# Shaping an antibody against RNA polymerase subunit M

Our target was DNA-directed RNA polymerase subunit M from Acidianus, possibly just one domain of it. The site centred on a loop bearing a phenylalanine and several acidic residues, with helical and strand residues alongside.

Here is the target: MTNKKEKRTAIITQSDFLYGICVFRGQFLEHLFLDKNKDKLINSFKTSSIYNEVNTFDEDPLLKSICQNILDKLSQKINKIKS

And here is the starting antibody Fv: VH: EVQLVQSGAEVKKPGASVKVSCKASGYDFSFYKIYWVRQAPGQGLEWIGEIGVLKDKKNFNEKFKSRATLTVDTSTSTAYLELSSLRSEDTAVYYCARGTGFSYWGQGTLVTVSS VL: DIQMTQSPSSLSASVGDRVTITCKASQNIGSYLAWFQQKPGKAPKGLIRSASSLLSGVPSRFSGSGSGTDFTLTISSLQPEDFATYYCQQSFNTPYTFGQGTKVEIK

The two are predicted to dock like this:
């Protein structure tokens, strides 16, 4: 039997001041890490149980686009609150 | 302007070793794996192995596992492939590439093994 | 190891022609297949990942299809800059193997 559970995929991206790591299984977003500080974000990811399964980032164009859109919306919301 | 810049061409004798460098710039070096691929003259592409940078995790084509060493130096953003016990059939252009999609490639390093 | 077999090994076509290259895997690889273009003296360039997802900056005349064992790369209207060798590669299981290549020559 060669069928395997869909592998987890991690995408890191940035929108304005906000860094994010989106963790997908297939195209389904399972987890989201956010921080204004890139190093703190990476530390949060590395100390999570997800890091045991996923320890590098991917460049899948579809997943990157999904993750980027999420961060763009979040950073825009945060900027509106500050105004 | 992601760039992968490889070391220059090498000429080696059988039985020697070669170490090819791949210096990355234009992105956070720790984010993405580095892959190594070779291409013998007039031949197709052959995957050698990969190394994760965020976590030092290596996977090799079994064909090369006993002779290949993959390392990274995060302070210089440089990946290395070392291939030992060289034979004439190891004559090839060696490429490094970034990421699971192989989106960015180095310019290649010609290694010639002549007896 | 998963063997990847491309067809044809070479072809000759005119500008404007529709070109189709196939890639067959020796076992089911789902959609874990990529296509690359390589011009003489240059490093390979990624075109398509996940069987059908076009990489950034790749012209829309390139498309990929298939899943399981049978995959196709199509160039809808061949251009002079498309003469090159094309490779498929599976990323389902290590070692990540490439097809033997398909050389496309422009008449």
């Amino acid at each position: 039997m060669t069928n395997k559970k869909e592998k987890r995929t991690a995408i890191i991206t940035q929108s304005d001041f906000l860094y994010g790591i989106c963790v997908f299984r297939g195209q389904f977003l399972e987890h989201l890490f956010l921080d204004k500080n890139k190093d703190k974000l990476i530390n949060s990811f590395k100390t999570s149980s997800i890091y045991n399964e996923v320890n590098t980032f991917d460049e899948d164009p579809l997943l990157k686009s999904i993750c980027q859109n999420i961060l763009d919306k979040l950073s825009q919301k945060i900027n509106k609150i500050k105004s | 302007e992601v760039q992968l810049v490889q070391s220059g061409a090498e000429v080696k004798k059988p039985g020697a070793s070669v170490k090819v460098s791949c210096k990355a710039s234009g992105y956070d070096f720790s984010f993405y794996k580095i892959y190594w691929v070779r291409q013998a003259p007039g031949q197709g592409l052959e995957w050698i192995g990969e190394i994760g940078v965020l976590k030092d995790k290596k996977n090799f084509n079994e064909k090369f596992k006993s002779r290949a060493t993959l390392t990274v130096d995060t302070s210089t953003s440089t990946a290395y492939l070392e291939l030992s016990s060289l034979r004439s059939e190891d004559t090839a252009v060696y490429y490094c590439a970034r990421g699971t999609g192989f989106s960015y490639w180095g310019q290649g390093t010609l290694v010639t093994v002549s007896s | 190891d998963i063997q990847m077999t491309q067809s044809p090994s070479s072809l000759s076509a005119s500008v404007g022609d529709r070109v189709t290259i196939t890639c067959k895997a020796s076992q089911n690889i789902g959609s874990y297949l990529a296509w690359f273009q390589q011009k003489p003296g240059k490093a390979p360039k990624g075109l398509i990942r996940s069987a059908s997802s076009l990489l950034s900056g790749v012209p829309s005349r390139f498309s990929g299809s298939g899943s399981g064992t049978d995959f196709t790369l199509t160039i809808s209207s061949l251009q002079p800059e498309d003469f090159a060798t094309y490779y498929c590669q599976q990323s389902f299981n290590t070692p990540y193997t490439f097809g033997q290549g398909t050389k496309v020559e422009i008449k």

The structures were modelled rather than measured, so take every effect on binding as a prediction. H: and L: mark the antibody's heavy and light chains, target residues have no prefix, and numbering runs sequentially along each chain. Each round began from the best design so far, the template.

## Round 1

We began with tyrosine in place of both H:Asp28, which salt-bridged Lys38, and L:Arg49, which salt-bridged Asp58 and lay against Asp60. Bottom line on this pair: far poorer predicted binding.

No reliable pose emerged. Removing two charge pairs at once was probably too costly.

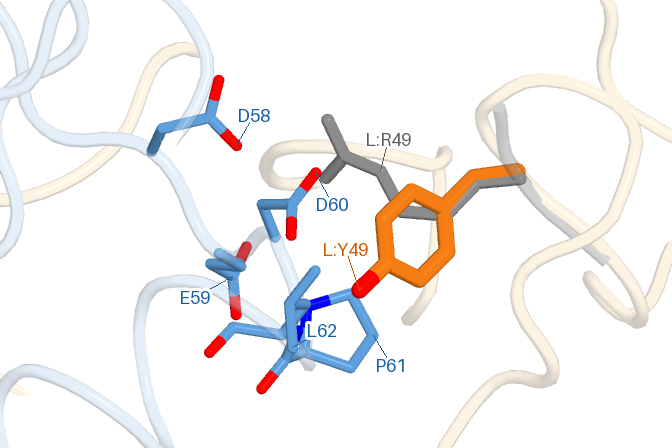
Tyrosine in place of L:Arg49, overlaid on the earlier pose near Asp58 and Asp60, with the old side chain gray, the new one orange and target residues blue. Dashes in these pictures mark polar contacts in a single prediction; a bond that most other predictions lack is treated as absent in the text.

## Round 2

Next came glutamate in place of H:Tyr32, which rested on Phe57 and Glu59, and methionine in place of H:Arg98, which salt-bridged Glu59. Judged against the template, the variant's predicted hold was about the same, so the template stayed.

The antibody sat differently: H:Glu32 hydrogen-bonded to Gln14, and H:Met98 found no lasting partner. The new arrangement may have offset the losses.

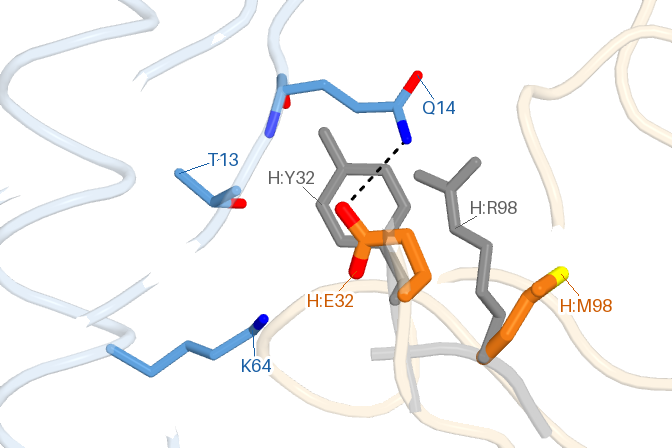
Glutamate in place of H:Tyr32 and methionine in place of H:Arg98 near Thr13, Gln14 and Lys64, with the old binder overlaid on the new pose.

## Round 3

H:Leu54 nestled against Phe45, Tyr51 and Phe57, its backbone hydrogen-bonding to Tyr51, while L:Ser50 grazed Asp60. We tried valine and glycine in their respective places; modelled binding dropped steeply.

The variant could not be placed confidently. Valine may have been too short for that aromatic cluster, or glycine may have loosened its loop.

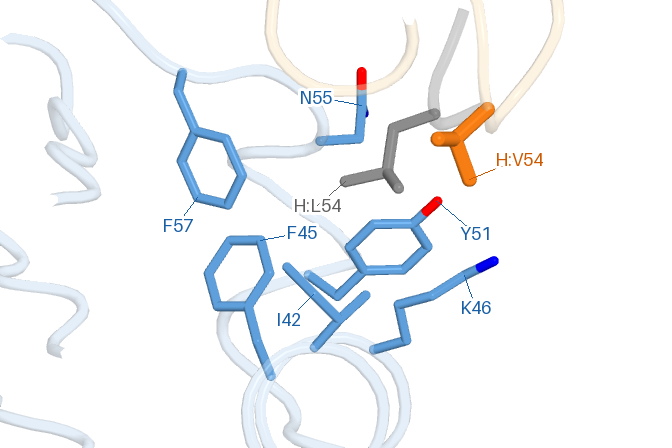
Valine in place of H:Leu54, overlaid on the earlier pose near Phe45, Tyr51 and Phe57.

## Round 4

This round put tryptophan in place of H:Phe31 and glutamate in place of L:Arg49, Asp58's partner. The phenylalanine touched Ile12 and Phe57, with backbone hydrogen bonds to Thr56 and Phe57. Bottom line on these substitutions: much poorer predicted binding.

There was no dependable pose. Glutamate plausibly repelled the acidic loop, and tryptophan may have been too bulky.

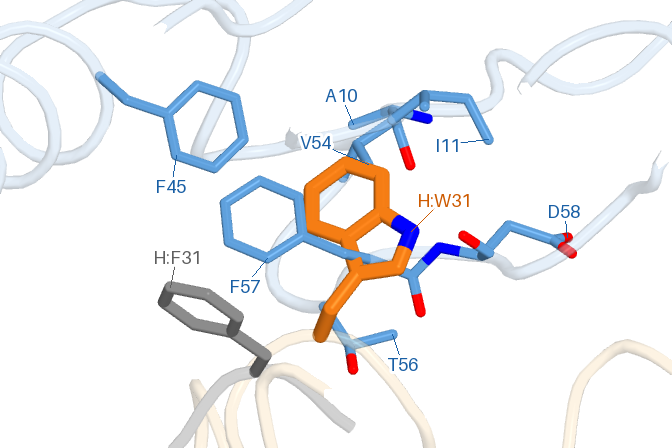
Tryptophan in place of H:Phe31, overlaid on the earlier pose near Phe45, Thr56 and Phe57.

## Round 5

Here we had methionine in place of H:Tyr32, glutamine in place of H:Lys55 and histidine in place of H:Ser103. The tyrosine contacted Phe57 and Glu59, the lysine Tyr51 and Asn55, and the serine nothing consistently. Against the template, the computed hold was far looser.

With no trustworthy pose, lost packing was only a possible explanation.

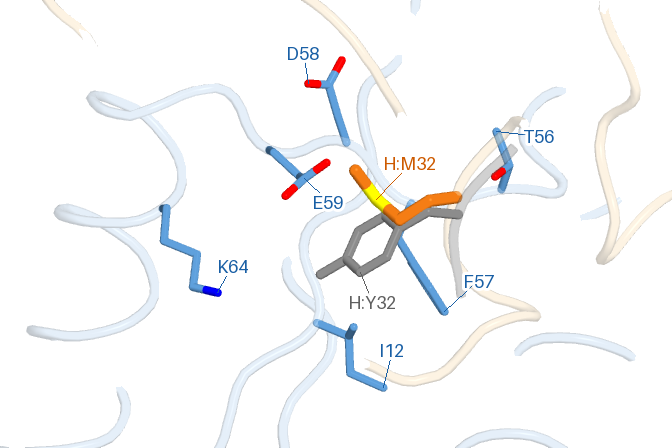
Methionine in place of H:Tyr32, overlaid on the earlier pose near Phe57 and Glu59.

## Round 6

H:Arg98 salt-bridged Glu59, and H:Thr100 hydrogen-bonded to Asp58. We tried lysine in place of the arginine and asparagine in place of the threonine; modelled binding rose, and this became the template.

Both interactions survived, while H:Leu54 and H:Lys57 gained contact with Asn55. These conservative changes perhaps let the heavy chain settle more snugly.

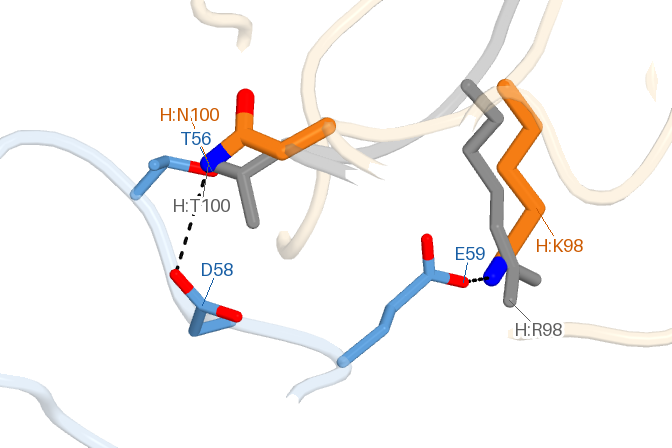
Lysine in place of H:Arg98 and asparagine in place of H:Thr100, beside Asp58 and Glu59.

## Round 7

Then came aspartate in place of both L:Phe92 and L:Asn93, neither of which had a steady target contact. Bottom line on the aspartates: improved predicted binding, and both were carried forward.

L:Asp92 salt-bridged Lys4 and Lys7, and its backbone hydrogen-bonded to Lys7, which L:Asp93 only brushed. L:Tyr32 and L:Ser91 also gained hydrogen bonds to Lys7, though H:Asn100 lost its bond to Asp58. Negative charge apparently recruited the target's lysine-rich N-terminal stretch.

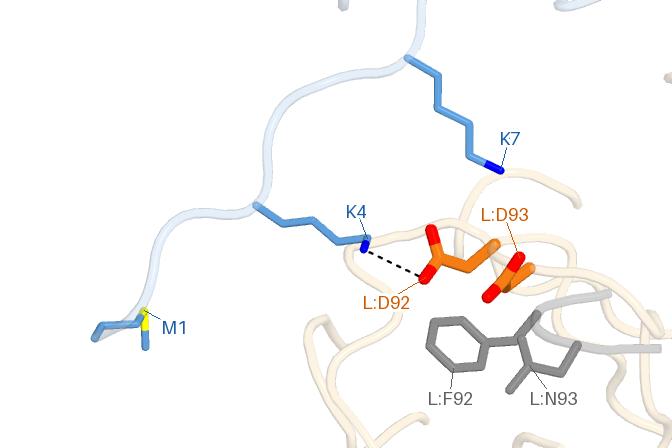
Aspartate in place of L:Phe92 and L:Asn93, beside Lys4 and Lys7.

## Round 8

We moved to threonine in place of L:Asn28, which skimmed Thr2 and Lys4, and glutamate in place of L:Asp92, partner to Lys4 and Lys7. Judged against the template, the predicted hold was looser.

Neither newcomer kept a steady contact, and L:Ser91 lost its bond to Lys7, although H:Asn100 regained its bond to Asp58. Glutamate preserved the charge, so side-chain length may have mattered, but threonine could have shared the blame.

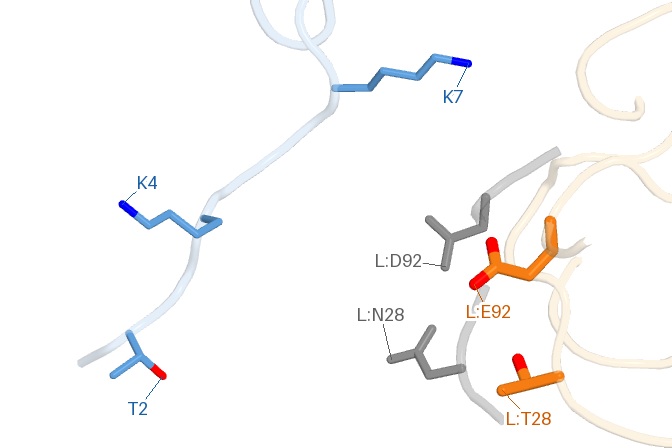
Glutamate in place of L:Asp92 and threonine in place of L:Asn28, near Thr2, Lys4 and Lys7.

## Round 9

H:Asp28 salt-bridged Lys38, while H:Ser103 barely reached Glu59 and L:Gly30 grazed Lys4. We tried threonine in place of both heavy-chain residues and isoleucine in place of the glycine; modelled binding rose, and all three entered the template.

L:Ile30 lay against Lys4 and Glu6, H:Thr103 hydrogen-bonded to Glu59, and the L:Asn28 backbone bonded to Lys4. Added packing and hydrogen bonding seemingly outweighed the lost salt bridge, as H:Thr28 hardly touched Lys38.

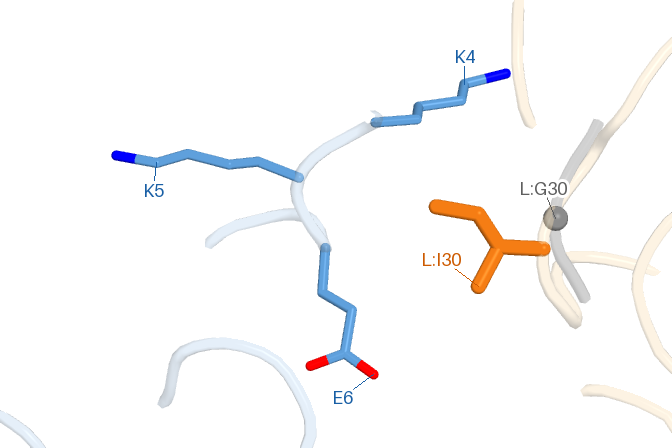
Isoleucine in place of L:Gly30, beside Lys4, Lys5 and Glu6.

## Round 10

Next was tyrosine in place of both H:Leu54, which contacted Tyr51 and Phe57, and H:Thr103, which bonded to Glu59. Bottom line on the tyrosines: far poorer predicted binding.

H:Tyr54 leaned on Lys46 and Tyr51 but missed Phe57, and both it and H:Lys55 lacked the earlier backbone bonds to Tyr51. H:Tyr103 merely brushed Glu59. The rings were probably too large for these positions.

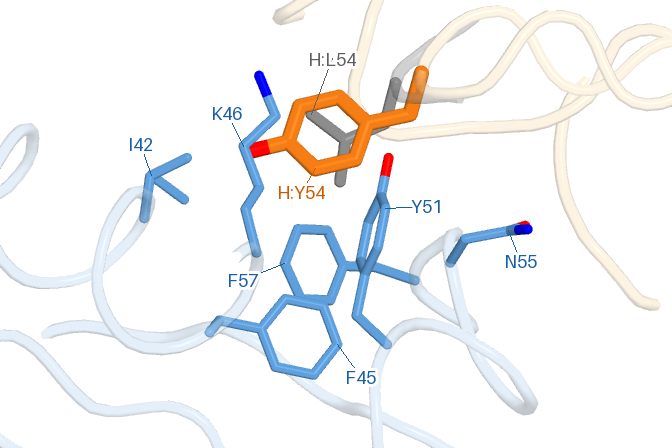
Tyrosine in place of H:Leu54, near Lys46, Tyr51 and Phe57.

## Round 11

This variant carried tyrosine in place of both H:Phe31 and H:Asn100, and glycine in place of L:Ile30. The phenylalanine now touched Ile12, Lys38, Ile42 and Phe57, the asparagine Asp58, and the isoleucine Lys4 and Glu6. Compared with the template, its computed hold was much looser.

The pose shifted. H:Tyr31 lost Lys38 and Ile42, and L:Gly30 held nothing steadily. H:Tyr100 met Glu59, Asp60 and Pro61, apparently too little compensation for the lost packing.

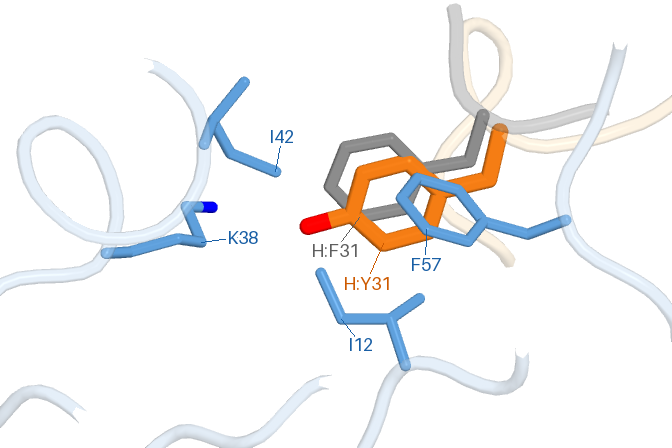
Tyrosine in place of H:Phe31, near Ile12, Lys38, Ile42 and Phe57.

## Round 12

H:Leu54 contacted Tyr51 and Phe57, H:Lys55 contacted Tyr51 and Asn55, and L:Leu54 grazed Pro61. We tried glutamate in place of the first two and proline in place of the third; modelled binding dropped.

H:Glu54 salt-bridged Lys46 but left the aromatic residues, and H:Phe31 lost its backbone bond to Thr56. H:Glu55 and L:Pro54 kept their predecessors' neighbours. A charge pair seemed a poor exchange for hydrophobic packing.

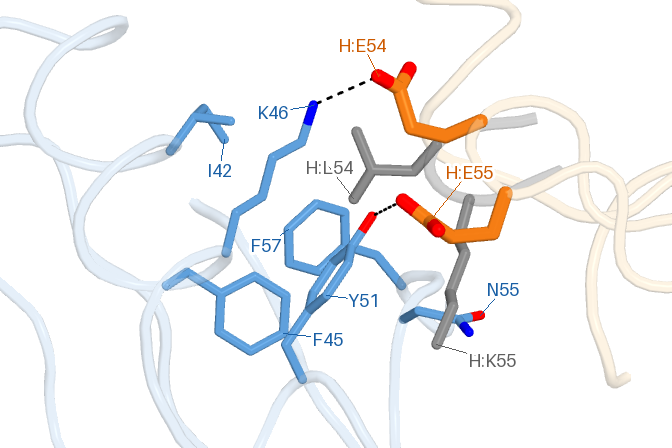
Glutamate in place of H:Leu54 and H:Lys55, near Lys46, Tyr51, Asn55 and Phe57.

## Round 13

Three starting residues returned: arginine in place of H:Lys98, glycine in place of L:Ile30 and phenylalanine in place of L:Asp92. The lysine had engaged Glu59, the isoleucine Lys4 and Glu6, and the aspartate Lys4 and Lys7. Bottom line on the reversions: far poorer predicted binding.

Arginine still bridged to Glu59, but both light-chain positions lost their contacts, suggesting that the N-terminal grip mattered.

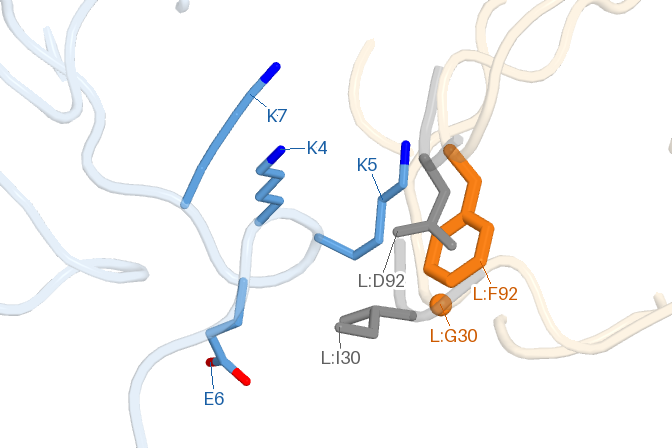
Phenylalanine in place of L:Asp92 and glycine in place of L:Ile30, near Lys4, Glu6 and Lys7.

## Round 14

Here valine went in place of H:Leu54, which rested on Tyr51 and Phe57, and leucine in place of L:Asp92, which salt-bridged Lys4. Judged against the template, the predicted hold was looser.

H:Val54 scarcely reached Tyr51, and heavy-chain backbone bonds to Tyr51 and Thr56 disappeared. L:Leu92 still contacted Lys4 and Lys7, while L:Asp93 took over the salt bridge, perhaps cushioning the loss.

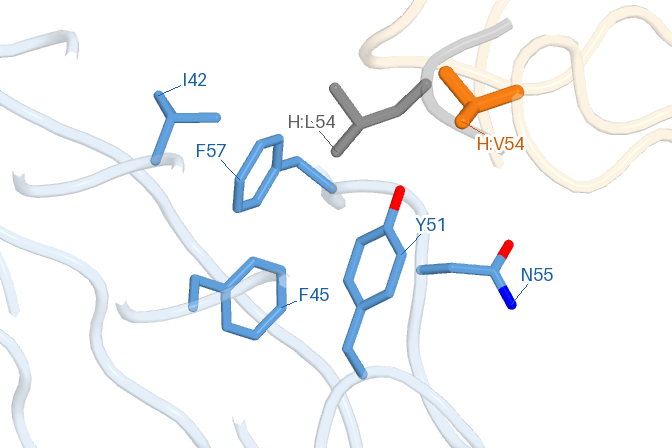
Valine in place of H:Leu54, near Phe45, Tyr51 and Phe57.

## Round 15

H:Tyr32 lay against Phe57 and Asp58, L:Asn28 hydrogen-bonded to Thr2 and Lys4, and L:Asp92 engaged Lys4 and Lys7. We tried threonine in place of the tyrosine and valine in place of the other two; modelled binding dropped sharply.

No convincing pose remained, possibly because both chains gave up anchors together.

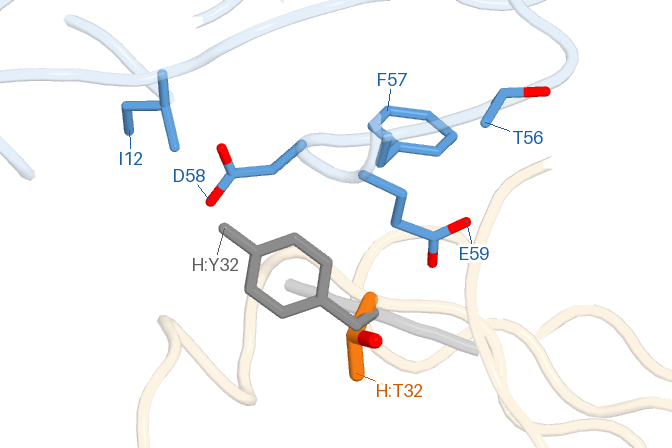
Threonine in place of H:Tyr32, near Phe57 and Asp58.

## What the predictions favored

The best design came from round 9, combining the substitutions of rounds 6, 7 and 9. Its interface was confidently modelled, and its predicted binding was far better than at the start.

Here is its sequence: VH: EVQLVQSGAEVKKPGASVKVSCKASGYTFSFYKIYWVRQAPGQGLEWIGEIGVLKDKKNFNEKFKSRATLTVDTSTSTAYLELSSLRSEDTAVYYCAKGNGFTYWGQGTLVTVSS VL: DIQMTQSPSSLSASVGDRVTITCKASQNIISYLAWFQQKPGKAPKGLIRSASSLLSGVPSRFSGSGSGTDFTLTISSLQPEDFATYYCQQSDDTPYTFGQGTKVEIK

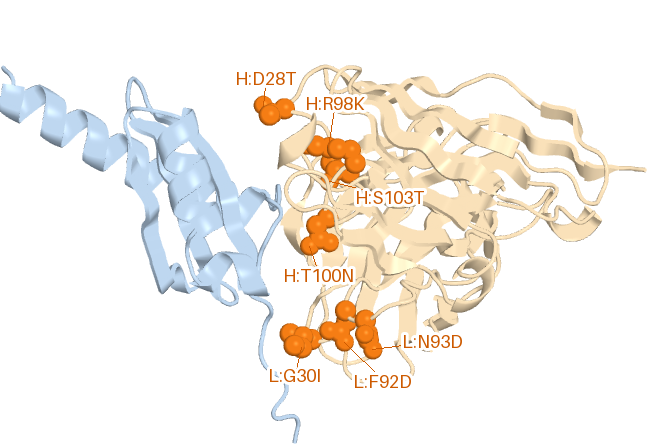
The final complex, with the target pale blue, the binder pale orange and side chains that differ from the start as orange spheres.

Substitutions always came in groups, so lessons about single positions remain inferences. Around Phe57 and Tyr51, the predictions favored well-fitted hydrophobic and aromatic side chains at H:Phe31, H:Tyr32 and H:Leu54, with H:Lys55 alongside. Along Asp58, Glu59 and Asp60, they favored positive charge at L:Arg49 and H:Lys98, supported by the small polar H:Asn100 and H:Thr103. At the lysine-rich N-terminus, they favored short acids at L:Asp92 and L:Asp93, aliphatic packing from L:Ile30 and hydrogen bonds from L:Asn28.

They argued against enlarging H:Phe31, resizing or charging H:Leu54, removing the positive charge of L:Arg49, and lengthening or neutralizing L:Asp92. The preferred binder kept a snug hydrophobic patch while meeting each of the two charged stretches with the opposite charge.